# Minibinder variants against bacterial ribosome-recycling factor

Target, bacterial ribosome-recycling factor: MHPELTGFYETAEMHMADAVEFLHKEFSGIRAGKANPALLDTLKVDYYGTMSPINQVANVSAPEPRMLVVQPWDKGMVPAIEKAIRSSALGLNPNNDGNIIRIPLPILSEERRQELVKIARDLAEQARVSIRNSRRDAKDHVKNTVKEQSLPEDSRFEAEDDIQKLTDQFIEKVDSMLKDKESEILSI

Starting minibinder: SLSIMTIMTMALKALIFLYKILRAEGLEALIEAAKELIEEAKGINPTIASVLEELLKKAEANPNFTAHDLNQFIRNIDKRFDEASEAKLAQ

Folding the sequences together gives this model.
């Protein structure tokens, strides 16, 4: 790729990677199927002035298919961790005994499963829109820079082709993530 | 004087560099690198320096500033350059 055009490709890649990473985080927040400690990966708690992931301040385990257990390293963190879980958009109702936090996962009805599938599809579509916008913006910048700096047309087509291949890779990633998440939701 | 497309390209490259630092080394490293880049940018173009100063203010004001926040900042900057470029073409 022509050196004057590489910045637009890198910018597109950065935006597309961010869209996929954000989708990954949103999907980990969709509770589906059996208990998995990763369900809490998106949650942070105030640990002595620093927002820390729950798994850095507690041991998170799934001793039963429908139960998560959070064992804080510091018992003083129990109220803060419970509050972070309860106030999250995950729809969880933690219980604590002063030492450990137990999080029962509700049994999903067919109606709830379809609702979660719709949420997952909507999130995946938002990621695809973001990826396509990044492609469009990068292609427009390549076109304009080729004209302004009188670069060879072959350099324009090479860059646009590379941006399209990059786009296809990230769209395929989103589609794969959605398919896996839908399978997870529907298998329960 | 530098064209708006050249200024945009230089600003985006600086922002991509800072994005990589934020991902690899965290917010404190971002803030330090941004301060150094601002000083370099003042010797090149005031618009580039102004963009980086705006980022630094946002990063210093939010102790939970993330790579996603920087990504959104870069999208906003890119949009502002596009609007400025379109206004020039309409003249």
């Amino acid at each position: 790729m022509h050196p004057e055009l590489t910045g637009f490709y890198e910018t597109a890649e950065m935006h597309m990677a961010d869209a996929v990473e954000f989708l990954h985080k949103e999907f980990s927040g969709i509770r589906a199927g059996k208990a998995n400690p990763a369900l809490l990966d998106t949650l942070k708690v105030d640990y002595y002035g620093t927002m820390s992931p729950i798994n850095q301040v507690a041991n998170v385990s799934a001793p039963e298919p429908r139960m998560l257990v959070v064992q804080p390293w510091d018992k003083g963190m129990v109220p803060a961790i419970e509050k972070a879980i309860r106030s999250s958009a995950l729809g969880l109702n933690p219980n604590n005994d002063g030492n450990i936090i137990r999080i029962p996962l509700p049994i999903l009805s067919e109606e709830r499963r379809q609702e979660l599938v719709k949420i997952a599809r909507d999130l995946a579509e938002q990621a695809r829109v973001s990826i396509r916008n990044s492609r469009r913006d990068a292609k427009d910048h390549v076109k304009n820079t080729v004209k302004e700096q009188s670069l060879p047309e072959d350099s324009r087509f090479e860059a646009e082709d590379d941006i399209q291949k990059l786009t296809d890779q990230f769209i395929e990633k989103v589609d794969s993530m959605l398919k896996d998440k839908e399978s997870e939701i529907l298998s329960i | 004087s530098l064209s708006i497309m050249t200024i945009m390209t230089m600003a985006l490259k600086a922002l991509i560099f800072l994005y990589k630092i934020l991902r690899a080394e965290g917010l404190e490293a971002l803030i330090e690198a941004a301060k150094e880049l601002i000083e370099e940018a003042k010797g090149i173009n005031p618009t580039i320096a102004s963009v980086l100063e705006e980022l630094l203010k946002k990063a210093e004001a939010n102790p939970n500033f993330t790579a996603h926040d920087l990504n959104q900042f870069i999208r906003n900057i890119d949009k502002r350059f596009d609007e400025a470029s379109e206004a020039k073409l309409a003249q």

All structures and effects on binding described here are computed predictions, plausible but not measured.

## 1. p.His68Arg

Replacing His68 in the binder's fourth helix with arginine ranks far worse than the starting design. The histidine hydrogen-bonds to target Asp18 and rests against both Asp18 and Phe22, whereas the arginine variant cannot be placed reliably on the target. Arginine could in principle pair with aspartate, so the likely problem is fitting a long side chain in place of a compact ring.

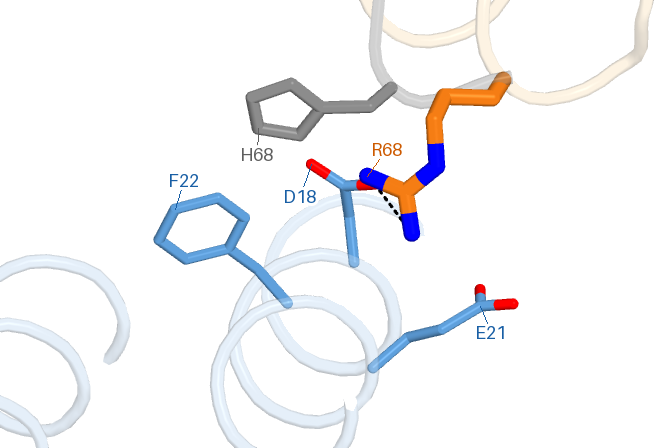
Binder p.His68Arg near target Asp18, Glu21 and Phe22, with the old side chain in gray, the new one in orange and target residues in blue. In every panel, a dashed line is a polar contact in that particular model; the text goes by what most predictions agree on, which may be fewer bonds.

## 2. p.Ser3Ala

With alanine in place of Ser3, in the binder's N-terminal loop, the ranking is about the same. The serine hydrogen-bonds to target Glu148, while alanine, lacking the hydroxyl, makes no lasting contact. That bond appears to add little, perhaps because water can readily replace it. The working design keeps Ser3.

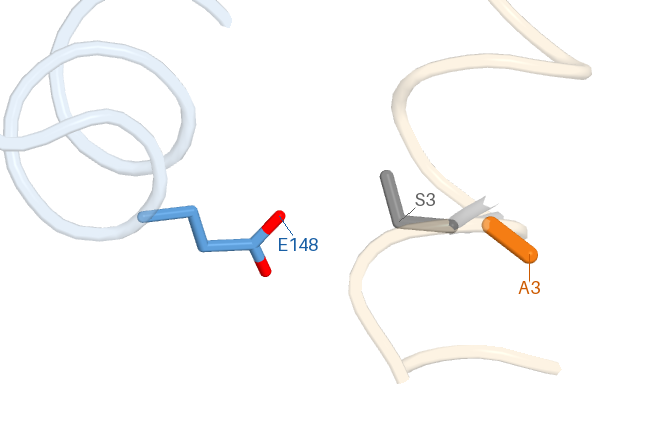
Binder p.Ser3Ala beside target Glu148.

## 3. p.Arg75Trp

Tryptophan at binder position 75, in helix 4, ranks far worse and is dropped. The original arginine lies against target His15 and hydrogen-bonds to target Ser130 and Ser134. The variant gives no dependable model of the complex, so its contacts are unknown. A broad, rigid indole may not fit where a slender, flexible arginine does.

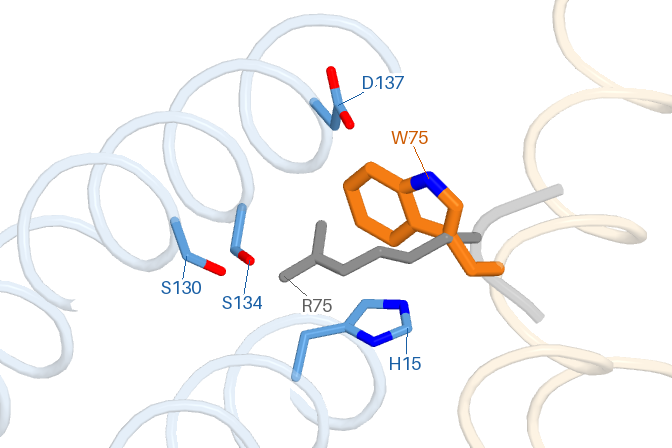
Binder p.Arg75Trp with target His15, Ser130, Ser134 and Asp137.

## 4. p.Ser85Tyr

The design ranks far better when Ser85, late in the binder's helix 4, becomes tyrosine. Serine has no consistent contact with the target, but tyrosine lies against target Asn144 and Glu148. The larger side chain probably bridges a gap and buries more surface, since even polar residues have carbon atoms that a ring can rest on. Tyr85 joins the working design.

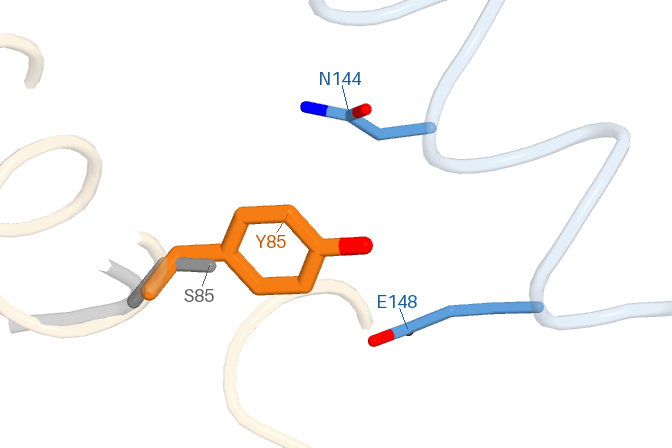
Binder p.Ser85Tyr with target Asn144 and Glu148.

## 5. p.Tyr19Gln

Changing Tyr19 in the binder's first helix to glutamine ranks far worse than the working design. The tyrosine sits against target Met14, a commonly favorable pairing of aromatic ring and methionine. With glutamine the binder's placement becomes uncertain, which suggests that a polar amide cannot stand in for the ring at this nonpolar spot. Tyr19 stays.

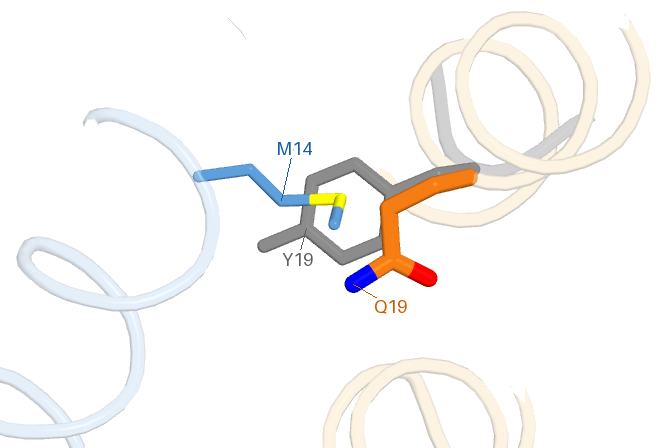
Binder p.Tyr19Gln beside target Met14, overlaid on the working design's pose.

## 6. p.His68Tyr

A tyrosine at binder position 68 ranks far worse, and histidine is retained. The histidine touches target Asp18 and Phe22 and hydrogen-bonds to the aspartate, while no convincing complex emerges for tyrosine. An aromatic ring alone seems insufficient, possibly because tyrosine carries its hydrogen-bond donor farther from the backbone.

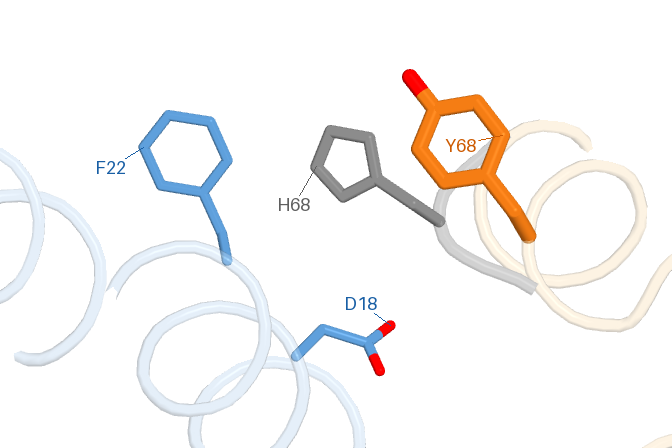
Binder p.His68Tyr with target Asp18 and Phe22.

## 7. p.Asn71Arg

Swapping Asn71 in the binder's helix 4 for arginine ranks far worse. Asparagine nestles against target His15 and Asp18 and hydrogen-bonds to the histidine. The arginine variant has no reliable position on the target. Crowding presumably outweighs any attraction to the nearby aspartate, and the change is not kept.

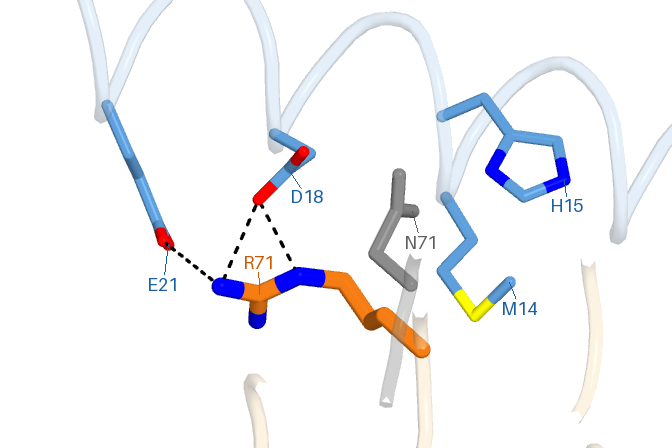
Binder p.Asn71Arg with target Met14, His15, Asp18 and Glu21.

## 8. p.Ile74Val

Shortening Ile74 in the binder's helix 4 to valine ranks better. Both side chains press against target Met14 and His15, so the local contacts do not explain the gain. Elsewhere, binder Thr6 gains a hydrogen bond to target Gln149, and binder Lys13 now bonds to the backbone of target Pro3 and touches target Gly7. The smaller residue may let the binder settle so that helix 1 meets the target more closely. Val74 is carried forward.

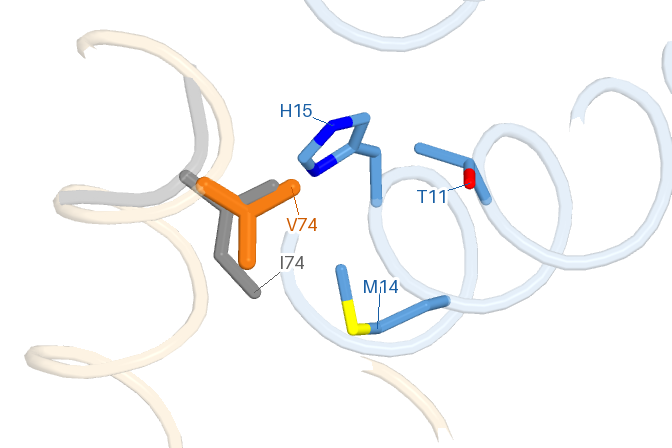
Binder p.Ile74Val with target Thr11, Met14 and His15.

## 9. p.Ile16Lys

The ranking is far worse with lysine in place of Ile16 in the binder's helix 1. Isoleucine lies against target Glu10 and Thr11. Lysine still touches Glu10 and forms a salt bridge with it, but no longer meets Thr11, and binder Lys13 loses its contacts with target Pro3 and Gly7. A second positive charge one turn from Lys13 may disturb that residue, or may be costly to bury. Despite the salt bridge, the change is discarded.

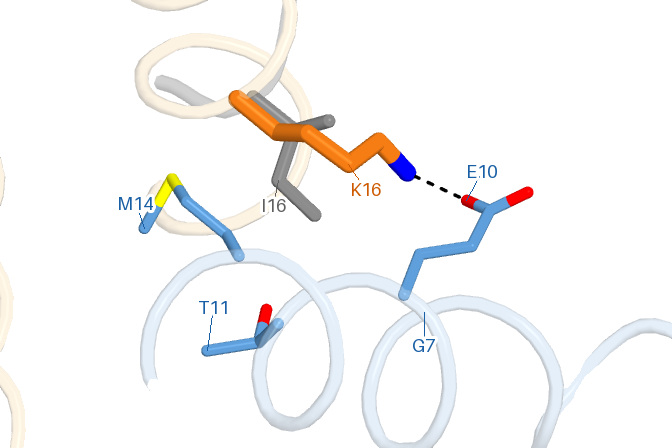
Binder p.Ile16Lys with target Gly7, Glu10, Thr11 and Met14.

## 10. p.His68Asn

Asparagine at binder position 68 ranks far worse and is set aside. Where histidine fits against target Asp18 and hydrogen-bonds to it, asparagine only grazes it. Binder Arg75 also loses its bonds to target Ser130 and Ser134, though the cost of that is unclear. Taken with the arginine and tyrosine results, this suggests that the site calls for histidine's particular reach and shape.

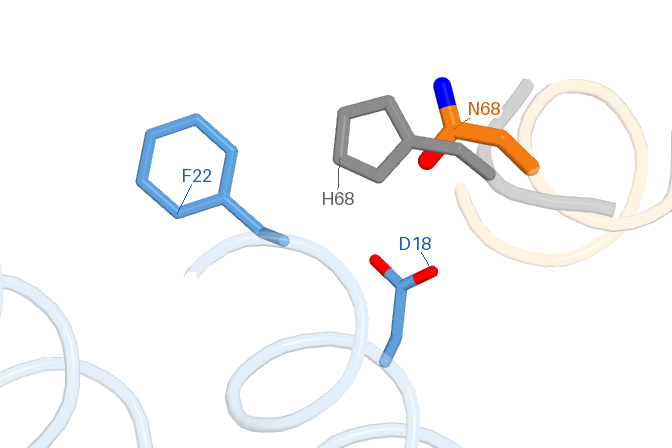
Binder p.His68Asn with target Asp18 and Phe22.

## 11. p.Thr9Asn and p.Ile16Tyr

Two changes in the binder's helix 1, Thr9 to asparagine and Ile16 to tyrosine, together rank better. The threonine only brushes target Glu4 and Phe8, whereas asparagine sits against both and hydrogen-bonds to the target backbone at Pro3 and Gly7. The tyrosine keeps isoleucine's contact with target Glu10 and trades the one with target Thr11 for a hydrogen bond to target Glu13.

Nearby, binder Met5 gains contact with target Thr145, binder Thr6 bonds to target Glu4, and binder Leu12 meets target Gly7. The bonds from binder Lys13 to target Pro3 and from binder Arg75 to target Ser130 and Ser134 disappear, so they seem dispensable here. A closer fit along helix 1 is a plausible reason for the gain, but neither change can be credited alone. Both enter the working design.

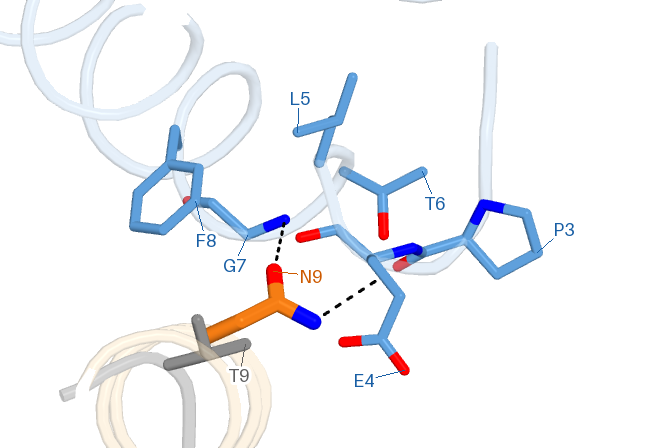
Binder p.Thr9Asn with target Pro3, Glu4, Leu5, Thr6, Gly7 and Phe8.

## 12. p.His68Lys and p.Asn71Arg

Combining lysine at binder position 68 with arginine at 71 ranks far worse. Lysine loses histidine's hold on target Asp18. Arginine still touches that aspartate but gives up asparagine's contact with target Met14 and its hydrogen bond to target His15. The bond between binder Asp82 and target His141 also goes. The penalty cannot be divided between the changes, but neither positive side chain forms a salt bridge with the aspartate, and neither is kept.

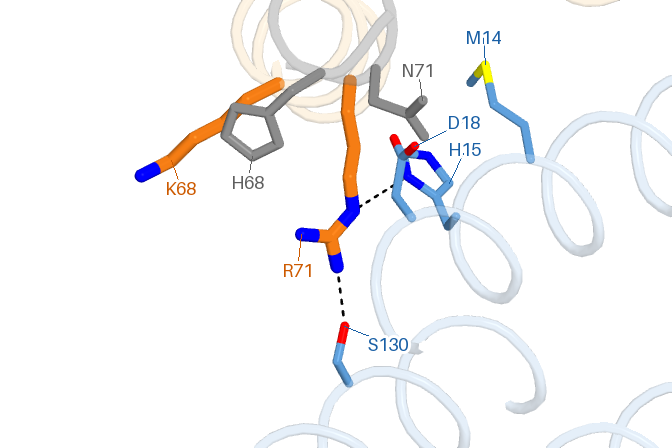
Binder p.His68Lys and p.Asn71Arg with target Met14, His15, Asp18 and Ser130.

## 13. p.Leu89Ala

Trimming Leu89, near the end of the binder's helix 4, to alanine leaves the ranking essentially unchanged. Neither residue makes a persistent contact with the target, as expected for a position outside the interface. The working design retains leucine.

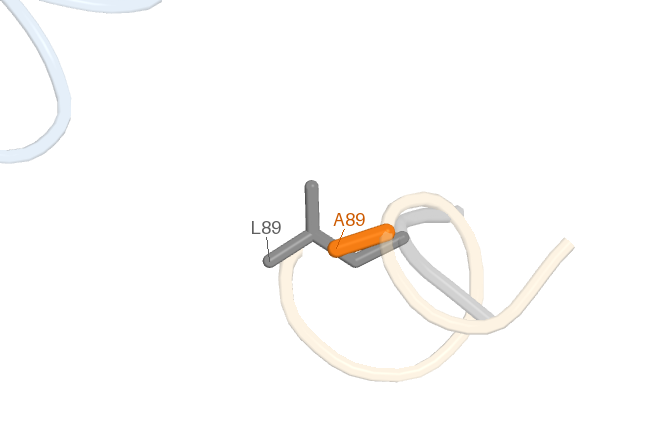
Binder p.Leu89Ala, with no target residue close enough to draw.

## 14. p.Asn71Arg

Arginine alone at binder position 71, now in a design carrying Asn9, Tyr16 and Val74, ranks far worse. Here the asparagine touches target Met14 and Asp18 and hydrogen-bonds to target His15, while the variant again yields no trustworthy complex. The smaller Val74 one turn away apparently does not make room for arginine, and Asn71 remains.

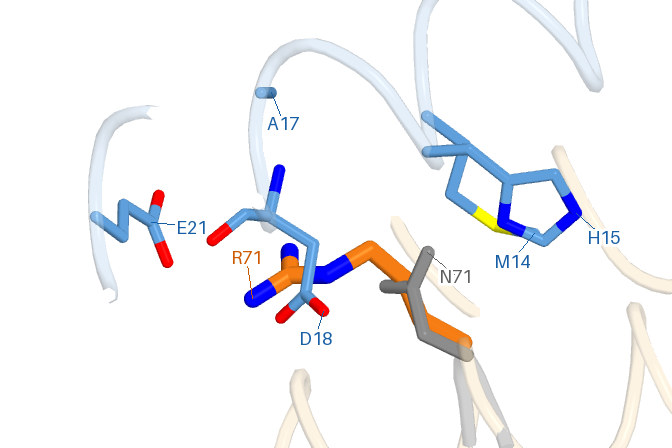
Binder p.Asn71Arg overlaid on the working design's pose, with target Met14, His15, Ala17, Asp18 and Glu21.

## 15. p.Met5His and p.Asp78His

The binder ranks far worse with histidines replacing both Met5 in helix 1 and Asp78 in helix 4. The methionine is tucked among target Phe8, His141, Asn144, Thr145 and Glu148, and its backbone hydrogen-bonds to Glu148. Its replacement merely touches that glutamate. At position 78, a hydrogen bond to target His141 gives way to simple packing. Binder Ser3 also lets go of target Glu148, and binder Asn9 of target Phe8.

Losing a flexible, nonpolar side chain from this pocket could explain the result, but the change at 78 may contribute too. Both are dropped.

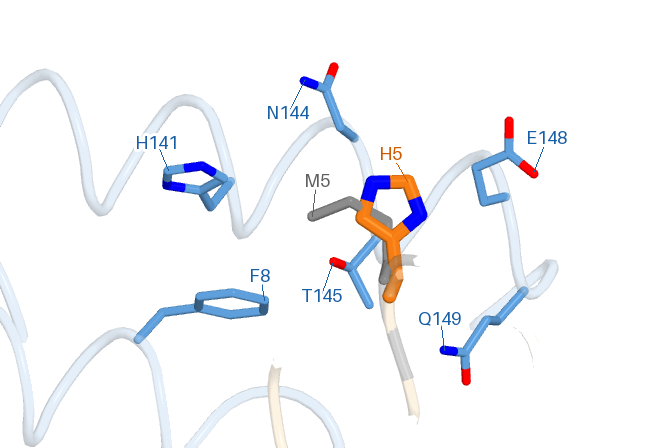
Binder p.Met5His with target Phe8, His141, Asn144, Thr145, Glu148 and Gln149.

## 16. p.Arg23Leu

Leucine in place of Arg23, in the binder's helix 1, ranks about level with the working design. The salt bridge to target Glu21 is lost and leucine finds no regular partner, while binder Tyr16 gains packing against target Glu13. The bridge may be worth little, as is common for charge pairs exposed to water, or the new packing may offset its loss. Arg23 is kept.

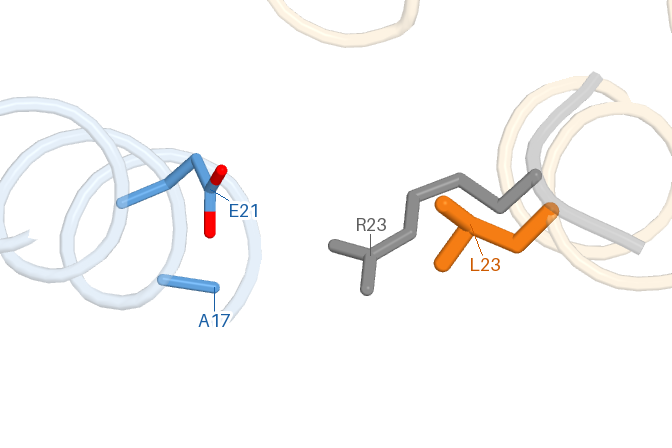
Binder p.Arg23Leu with target Ala17 and Glu21.

## 17. p.Asn9Val

Changing binder Asn9 to valine ranks worse. Valine still rests on target Phe8, but it loses target Glu4 and has no polar group to bond to the target backbone at Pro3 and Gly7. Binder Thr6 also loses its bond to target Glu4, and binder Leu12 its contact with target Gly7. This single change supports a role for the amide in holding the target's N-terminal segment, and Asn9 stays.

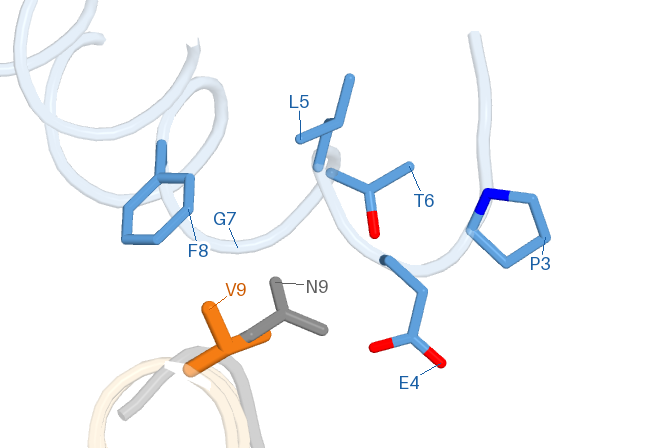
Binder p.Asn9Val with target Pro3, Glu4, Leu5, Thr6, Gly7 and Phe8.

## 18. p.Asn71Arg and p.Arg75Ser

Arginine at binder position 71 together with serine at 75 ranks far worse, and the working design is unchanged. Both original residues contact target His15, and the asparagine also meets target Met14 and Asp18. The variant cannot be positioned with any certainty. Removing the neighboring arginine therefore does not rescue Arg71, and the effect of serine alone remains unknown.

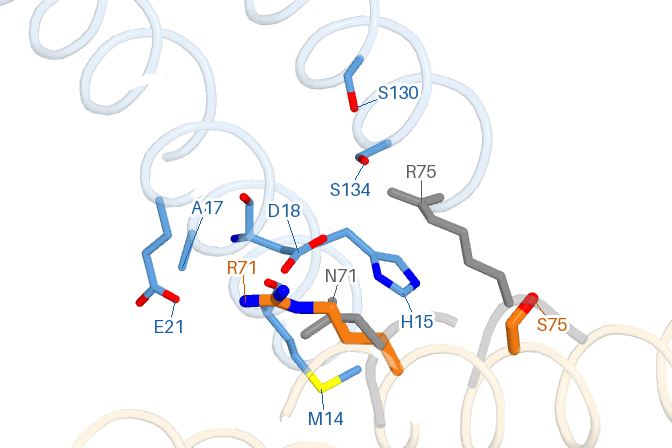
Binder p.Asn71Arg and p.Arg75Ser overlaid on the working design's pose, with target Met14, His15, Ala17, Asp18, Glu21, Ser130 and Ser134.

## Final design

The best design overall comes from trial 11 and carries p.Thr9Asn, p.Ile16Tyr, p.Ile74Val and p.Ser85Tyr. It ranks far better than the start, and its interface is predicted with confidence.

Final sequence: SLSIMTIMNMALKALYFLYKILRAEGLEALIEAAKELIEEAKGINPTIASVLEELLKKAEANPNFTAHDLNQFVRNIDKRFDEAYEAKLAQ

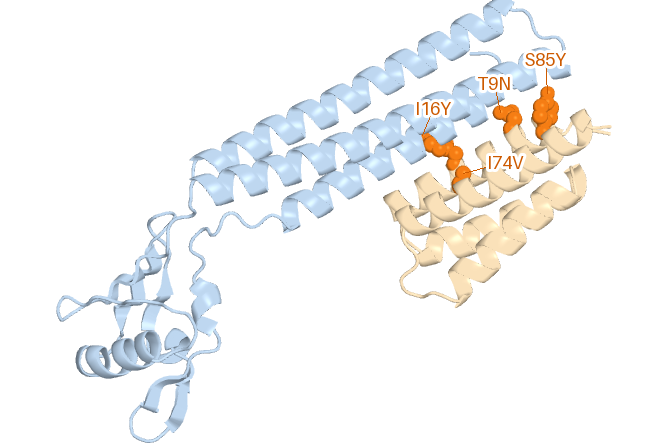
The whole final complex, with the target in pale blue, the binder in pale orange and side chains that differ from the start as orange spheres.

## What this target wants from a binder

On the binder's helix 4, the predictions favor a close fit to target Met14, His15 and Asp18. That means histidine at 68, a short amide at 71, valine over isoleucine at 74, and arginine over tryptophan at 75. Farther along, tyrosine at 85 reaches target Asn144 and gives the only large gain.

On helix 1, they favor an aromatic ring at 19 against target Met14, and asparagine at 9 for the target's N-terminal backbone. A bulky, uncharged residue suits position 16, and methionine at 5 fills the pocket around target Phe8 and His141, although the evidence for binder Tyr16 and Met5 comes from paired changes. Binder positions 3, 23 and 89 tolerate the substitutions tried.

The predictions argue against long, positively charged side chains at binder positions 16, 68 and 71, even with acidic target residues close by. At these sites, shape and well-placed hydrogen bonds appear to matter more for predicted binding than opposite charge.